# Editing a nanobody against PurS

The surface this nanobody covered on PurS, a subunit of phosphoribosylformylglycinamidine synthase, consisted of a β-strand near the C-terminus and the face of a neighbouring helix. All structures and binding effects described here were computed, and none was tested experimentally.

Target sequence: MAINGKTRAMKARVTVTLKNGVLDPQGKAIEGALGALGFDGINGVRQGKVFDVELSDRDAAKAREELTAMCEKLLANTVIENYAIEIL

Starting nanobody (VHH): QVQLVESGGGSVQAGGSLRLSCAASGSISSFAAMAWFRQAPGKGREGVAVIGIKTYYADAVKGRFTISQDNAKNTLYLQMNSLKPEDTAMYYCAAASTYYSNRDPFSISLYDYWGQGTQVTVSS

Backbone model:
Amino acid sequence: MAINGKTRAMKARVTVTLKNGVLDPQGKAIEGALGALGFDGINGVRQGKVFDVELSDRDAAKAREELTAMCEKLLANTVIENYAIEIL
Amino acid sequence: QVQLVESGGGSVQAGGSLRLSCAASGSISSFAAMAWFRQAPGKGREGVAVIGIKTYYADAVKGRFTISQDNAKNTLYLQMNSLKPEDTAMYYCAAASTYYSNRDPFSISLYDYWGQGTQVTVSS
């Protein structure tokens, strides 16, 4: 689908990961399941989330501020998670 | 491929001003951060100012230097006022595609793209 010549969507990739030292029970469960499937030498699994965010055209500085707010308010629990924002 | 080209360096007396420019070959609005670094002879490269999601200044330049950008011109600027001999260095423009909530914005390893540098010399 062609983007209107007046506006262009901004794309960002948000990666959310647990802070060091935070327990990951789901990662631990996945580690065990991988062992049961026959994969040896698994010394830990920690999962994260990836969000591909598309924004309608707007000022780039505003978009970056909004992406930070999205992470702080919803996409990440900043008590236990870090996030990274890559502009695509 | 992104290219960054600095200009505006030169020699000035202490107390003077210079404005550095960094022209980008692609849209600067596509970076999470842009920054100025500097390297004095015999020293490591150090951060000067960062603009992007947030704006940061090194303590040594606060109140004297201003980082800004013009998206229409794809240009990053560093306005340097009240220059001191200690500001003598090669100044580098840098850009990062990714912002990290848990990393020092002045870490060299955050920046994926670098210019060749422009020399600033401040005489007493």

Residues are numbered sequentially along each chain, without an antibody numbering scheme.

In the starting model, the binder's CDR3 loop ran along the strand, where Ser97, Tyr99 and Ser101 made backbone hydrogen bonds with the target's Ile87, Ile85 and Tyr83, respectively. On the helix, target Arg64 bonded to the CDR1 backbone and touched Ile53 of CDR2. Each step was compared with the incumbent, the best design up to that point.

## Step 1: Thr98Leu

Thr98Leu was computed to weaken binding. The binder's Thr98 had rested against target Glu86, but the variant could not be placed reliably on PurS. Threonine is polar and favors strand conformations, so the bulkier, nonpolar leucine may have suited this spot less well.

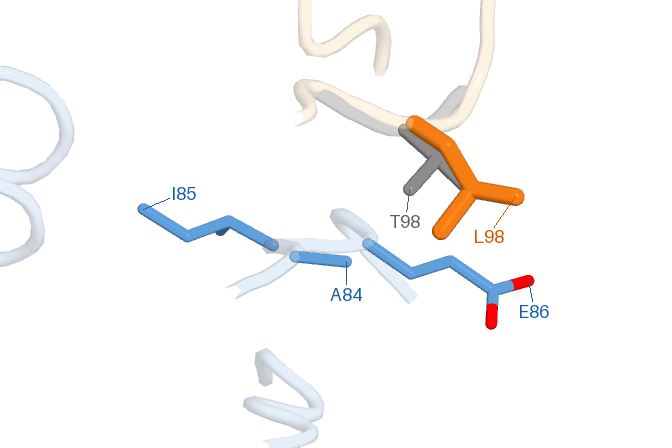
Thr98Leu near target Ala84, Ile85 and Glu86, with the old side chain gray, the new one orange and the target's residues blue. Here and below, any dashes link polar atoms that lie close in one sampled model; a bond that most other predictions lack is treated as absent in the text.

## Step 2: Tyr99Val

The model indicated impaired binding for Tyr99Val. Valine kept this CDR3 position's backbone bond with target Ile85, but leaned on Arg64 instead of Tyr83. The binder's Ser30 and Ala32 picked up contacts with Arg64, while Ile53 lost Arg64 and Thr68, and Ser97 lost its bond with Ile87. The smaller side chain apparently could not replace the ring's packing.

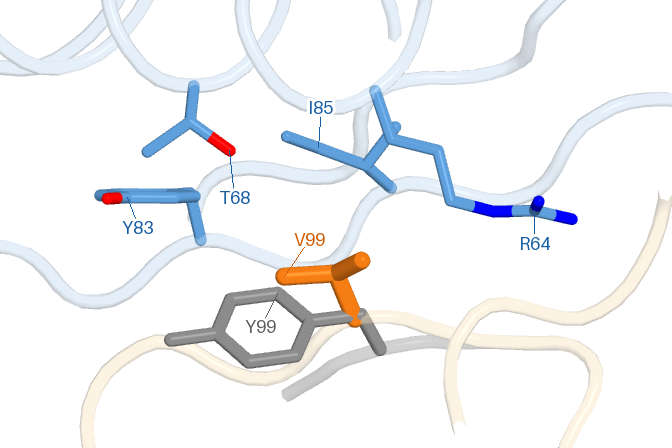
Tyr99Val among target Arg64, Thr68, Tyr83 and Ile85.

## Step 3: Tyr99His

Taken alone, Tyr99His was expected to bind far less tightly than the incumbent. No dependable binding arrangement emerged. Histidine's ring is smaller and more polar than tyrosine's, which perhaps made it a poor partner for target Tyr83.

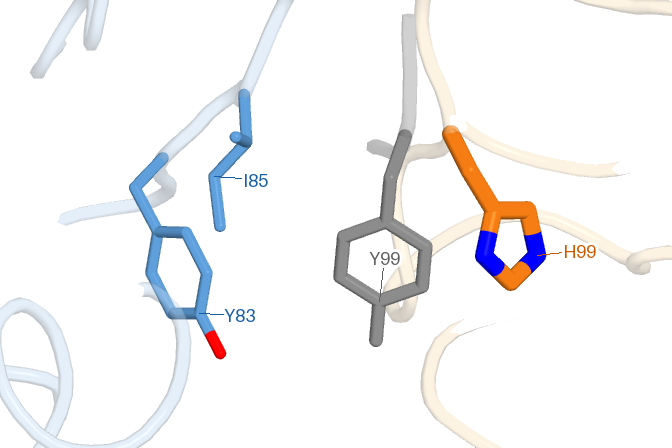
Tyr99His superimposed on the incumbent's pose, beside target Tyr83 and Ile85.

## Step 4: Tyr99Arg

Computed binding was much weaker for Tyr99Arg, and the complex was again uncertain. Arginine would have brought a flexible, charged chain to the hydrophobic patch around target Tyr83 and Ile85. The substitutions at binder position 99 together suggested a preference for a large, uncharged ring.

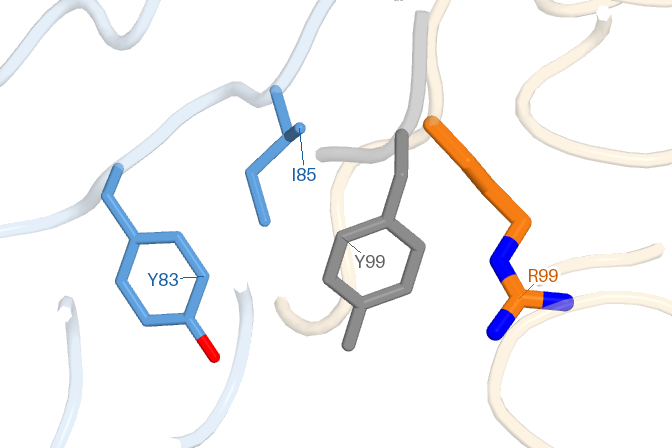
Tyr99Arg overlaid on the incumbent's pose, with target Tyr83 and Ile85.

## Step 5: Ser30Arg

Modelling indicated improved binding for Ser30Arg, which became the incumbent. In CDR1, Ser30 had only grazed target Ile87, whereas Arg30 hydrogen-bonded through its backbone to target Arg64. The binder's Tyr99 gained packing on Ile85, although Ile53 lost Thr68 and Ser97 lost its bond with Ile87. Since the new bond used the backbone, the benefit may have come from how the loop settled.

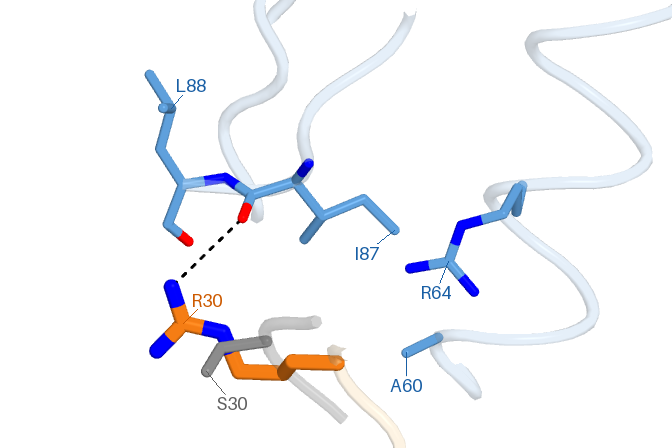
Ser30Arg near target Ala60, Arg64, Ile87 and Leu88.

## Step 6: Tyr100Phe

The Tyr100Phe variant was predicted to bind less tightly than the incumbent. Both rings lay against target Ala84, so the contacts did not reveal why removing this CDR3 hydroxyl mattered.

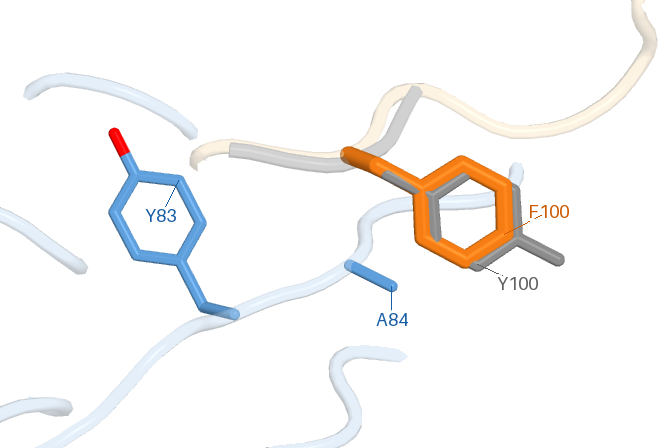
Tyr100Phe beside target Tyr83 and Ala84.

## Step 7: Arg30Ser + Ile53Asp + Asn102Gly + Leu110Val

Computed binding fell sharply for Arg30Ser + Ile53Asp + Asn102Gly + Leu110Val, with no trustworthy placement on the target. The set reversed the adopted CDR1 edit, put a charge where Ile53 had touched target Arg64, and removed the side chain resting on target Asn82. The binder's Leu110 had made no lasting contact. No single edit could be blamed.

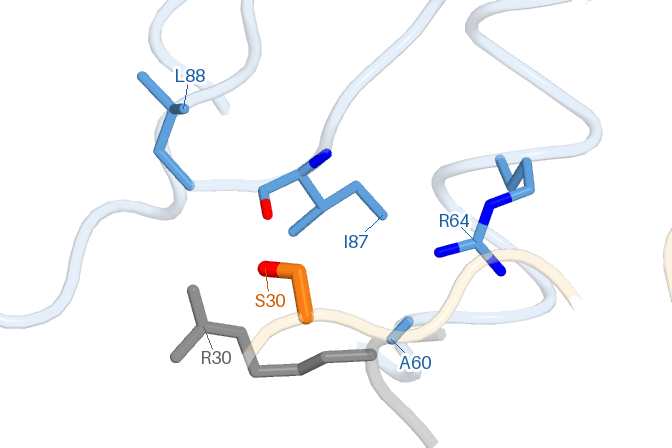
Arg30Ser, with the variant laid over the incumbent's pose, near target Ala60, Arg64, Ile87 and Leu88.

## Step 8: Ser29Ala + Arg30Pro + Thr98Leu + Asn102His

The model indicated severely impaired binding for Ser29Ala + Arg30Pro + Thr98Leu + Asn102His and left the complex unresolved. Proline might have distorted the CDR1 backbone that bonded to target Arg64, and Thr98Leu had already been unfavorable alone. The binder's Ser29 had only brushed the helix and Asn102 had touched target Asn82, but the effects could not be separated.

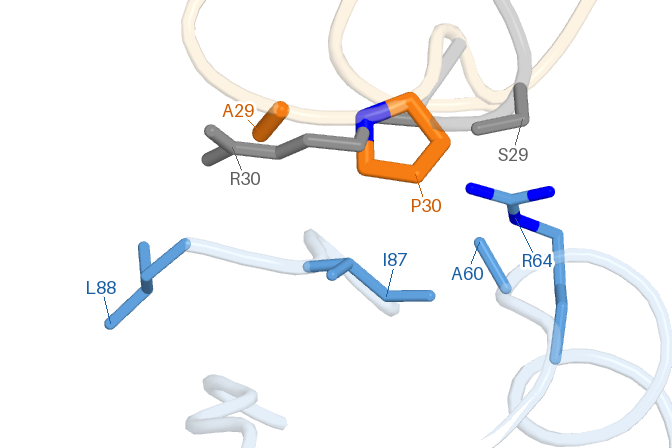
Arg30Pro and Ser29Ala superimposed on the incumbent's pose, near target Ala60, Arg64, Ile87 and Leu88.

## Step 9: Ser101Asp

On its own, Ser101Asp was expected to bind about as tightly as the incumbent and was not adopted. Aspartate preserved serine's packing on target Tyr83 and its hydrogen bonds to that residue's backbone, and also touched Asn82. Either short, polar side chain seemed able to serve this part of CDR3.

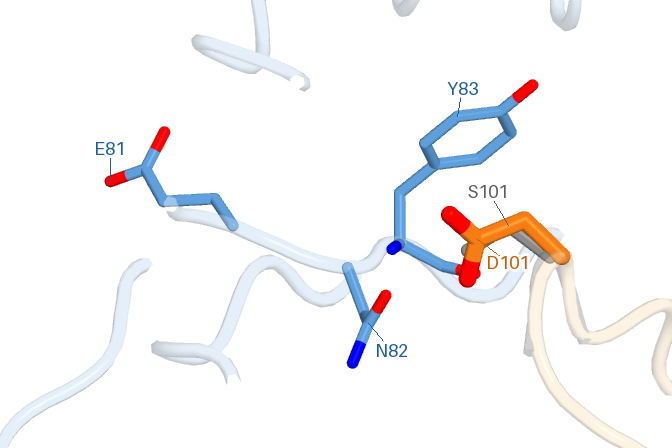
Ser101Asp beside target Glu81, Asn82 and Tyr83.

## Step 10: Ser29Val + Arg30Lys + Tyr99Pro + Asn102Tyr

Much weaker binding was computed for Ser29Val + Arg30Lys + Tyr99Pro + Asn102Tyr, without a credible docked structure. Proline has no ring-stacking surface and no amide hydrogen, so it could have disrupted both packing on target Tyr83 and pairing with Ile85. The CDR1 edits and the bulkier residue facing target Asn82 may also have contributed.

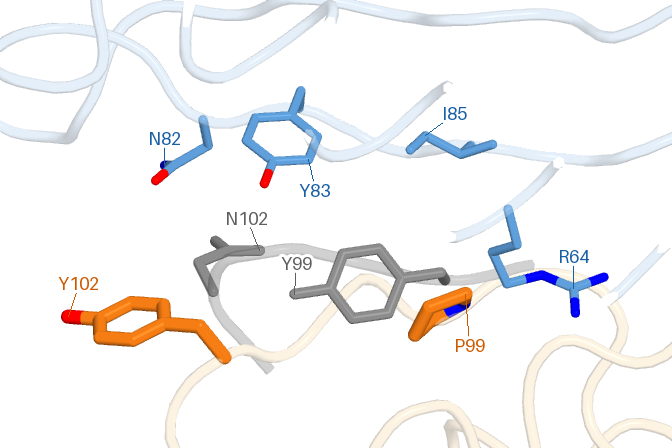
Tyr99Pro and Asn102Tyr overlaid on the incumbent's pose, with target Arg64, Asn82, Tyr83 and Ile85.

## Step 11: Ser29Arg

Modelled binding was essentially unaltered by Ser29Arg, and the incumbent stayed. The binder's serine had skimmed target Ala60, Ala61 and Arg64, while arginine skimmed Asp59, Ala60 and Arg64. Despite the nearby acid, the position apparently remained too peripheral to matter.

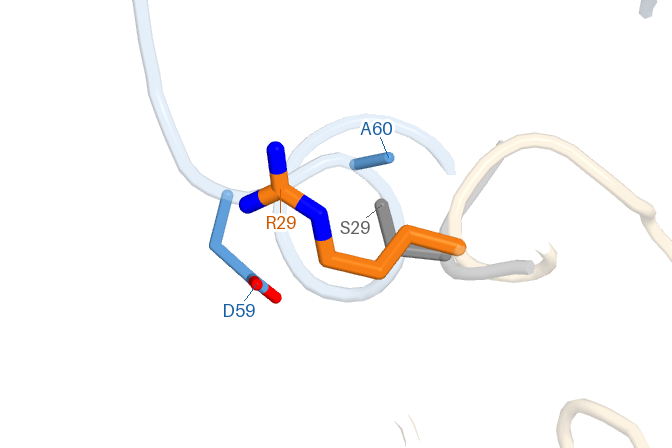
Ser29Arg near target Asp59 and Ala60.

## Step 12: Asn102Gln

The Asn102Gln variant was predicted to hold the target less tightly than the incumbent. Both amides rested on target Asn82 from CDR3. Glutamine's extra length may have been a poorer fit, though the contacts showed no difference.

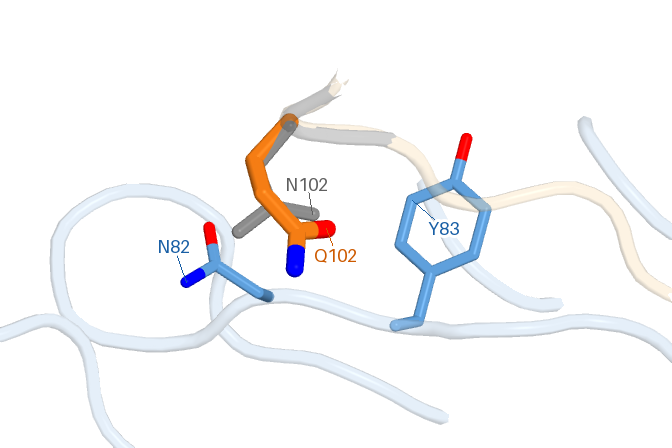
Asn102Gln beside target Asn82 and Tyr83.

## Step 13: Arg30Val

Computed binding was about the same for Arg30Val, so the binder kept Arg30. Valine maintained the backbone bond to target Arg64, suggesting that this design did not need a positive charge at position 30.

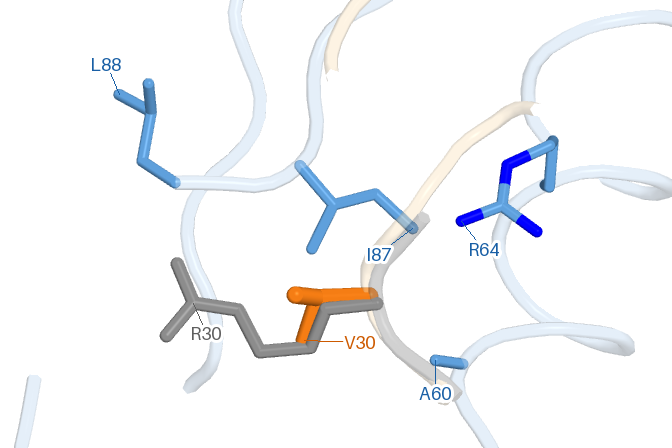
Arg30Val near target Ala60, Arg64, Ile87 and Leu88.

## Step 14: Tyr99Val

Modelling indicated impaired binding for Tyr99Val, now in the Arg30 background. Valine retained the backbone bond with target Ile85 but traded packing on Tyr83 and Ile85 for Arg64. The binder's Thr98 gained contact with Ala84, while Ile53 lost Arg64. The repeat strengthened the case for tyrosine's broad ring.

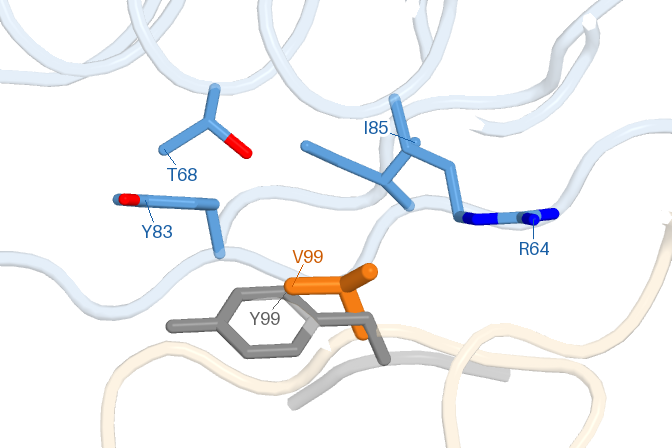
Tyr99Val with target Arg64, Thr68, Tyr83 and Ile85.

## Step 15: Ser97Lys

Taken alone, Ser97Lys was expected to bind more tightly than the incumbent, and it was carried forward. In CDR3, Ser97 had made only glancing contact with target Ile85 and Glu86. Lysine lay against Glu86, and the adjacent Thr98 gained packing on target Ala84. Greater reach and a complementary charge plausibly helped, although no salt bridge was identified.

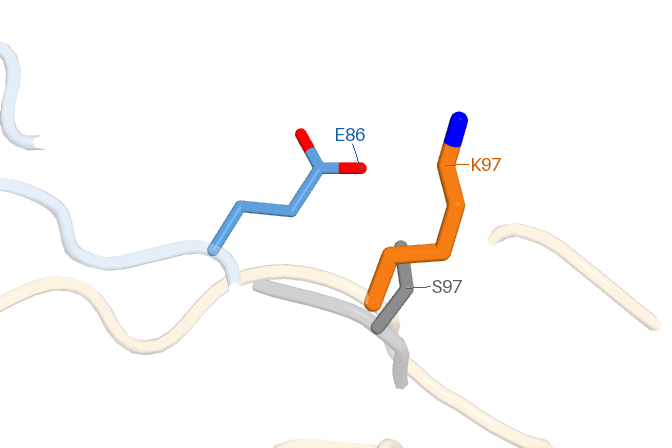
Ser97Lys beside target Glu86.

## Step 16: Arg30Glu

Weaker binding was computed for Arg30Glu. In the Lys97 incumbent, Arg30 also touched target Ile87 and hydrogen-bonded to the backbone of Leu88. Glutamate kept only the backbone bond to Arg64, and the binder's Ile53 lost contact with that arginine. Since neutral valine had been tolerated earlier, negative charge near the target's C-terminus may have been the problem.

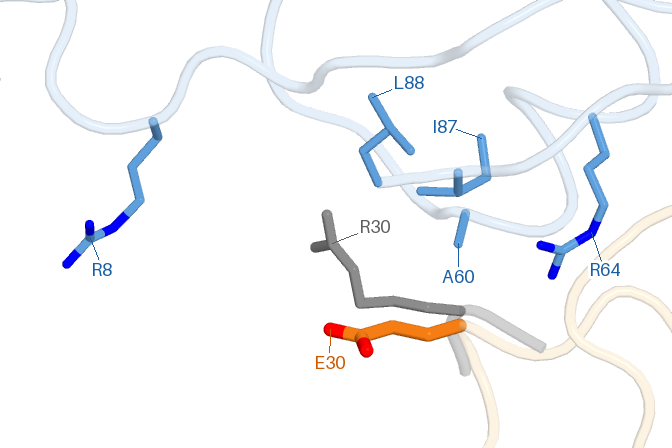
Arg30Glu among target Arg8, Ala60, Arg64, Ile87 and Leu88.

## Step 17: Phe31Leu + Ile53Gln + Ser107Asp + Leu110Val

The model indicated improved binding for Phe31Leu + Ile53Gln + Ser107Asp + Leu110Val, making this the incumbent. Leu31 preserved the backbone bond to target Arg64. Gln53 retained the packing on Arg64 and added a hydrogen bond to target Thr68, which isoleucine's side chain could not make. Binder positions 107 and 110 had no persistent target contact before or after. The new bond was a plausible contributor, but no edit was isolated.

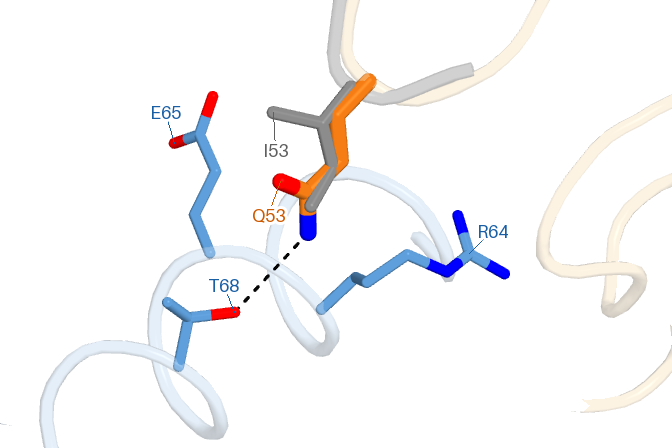
Ile53Gln against target Arg64, Glu65 and Thr68.

## What the predictions favor on PurS

The best design carried Ser30Arg + Phe31Leu + Ile53Gln + Ser97Lys + Ser107Asp + Leu110Val. It was predicted to bind far better than the starting nanobody, with a confidently modelled interface.

Final sequence: QVQLVESGGGSVQAGGSLRLSCAASGSISRLAAMAWFRQAPGKGREGVAVIGQKTYYADAVKGRFTISQDNAKNTLYLQMNSLKPEDTAMYYCAAAKTYYSNRDPFDISVYDYWGQGTQVTVSS

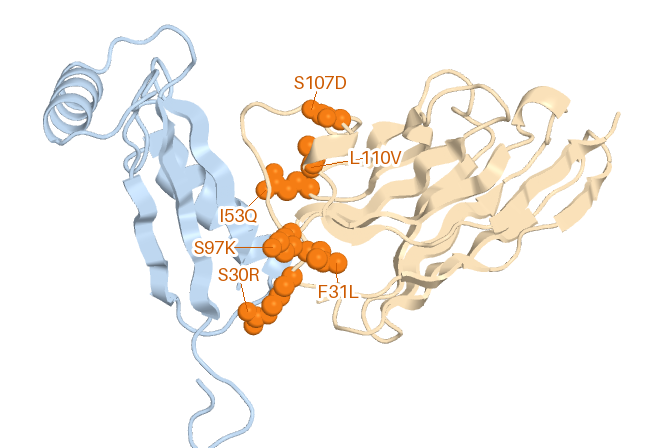
The final complex, with the target pale blue, the binder pale orange and the side chains that differ from the start as orange spheres.

Along the strand, the predictions favored backbone pairing of binder positions 99 and 101 with target Ile85 and Tyr83. They preferred tyrosine at 99 against Tyr83, threonine at 98 and tyrosine at 100 against Ala84, and asparagine at 102 against Asn82. Position 101 accepted short, polar serine or aspartate, and long, positive lysine at 97 suited target Glu86.

On the helix, they favored CDR1 backbone bonds to target Arg64, with arginine at binder position 30 or, in an earlier background, valine. Glutamine at 53 reached target Thr68, though it was supported only as part of a group of edits.

The predictions argued against a small, charged or more polar replacement for the binder's Tyr99, and against glutamate at 30 or leucine at 98. Even the conservative Tyr100Phe and Asn102Gln edits were best avoided, as both lowered predicted binding while keeping their contacts.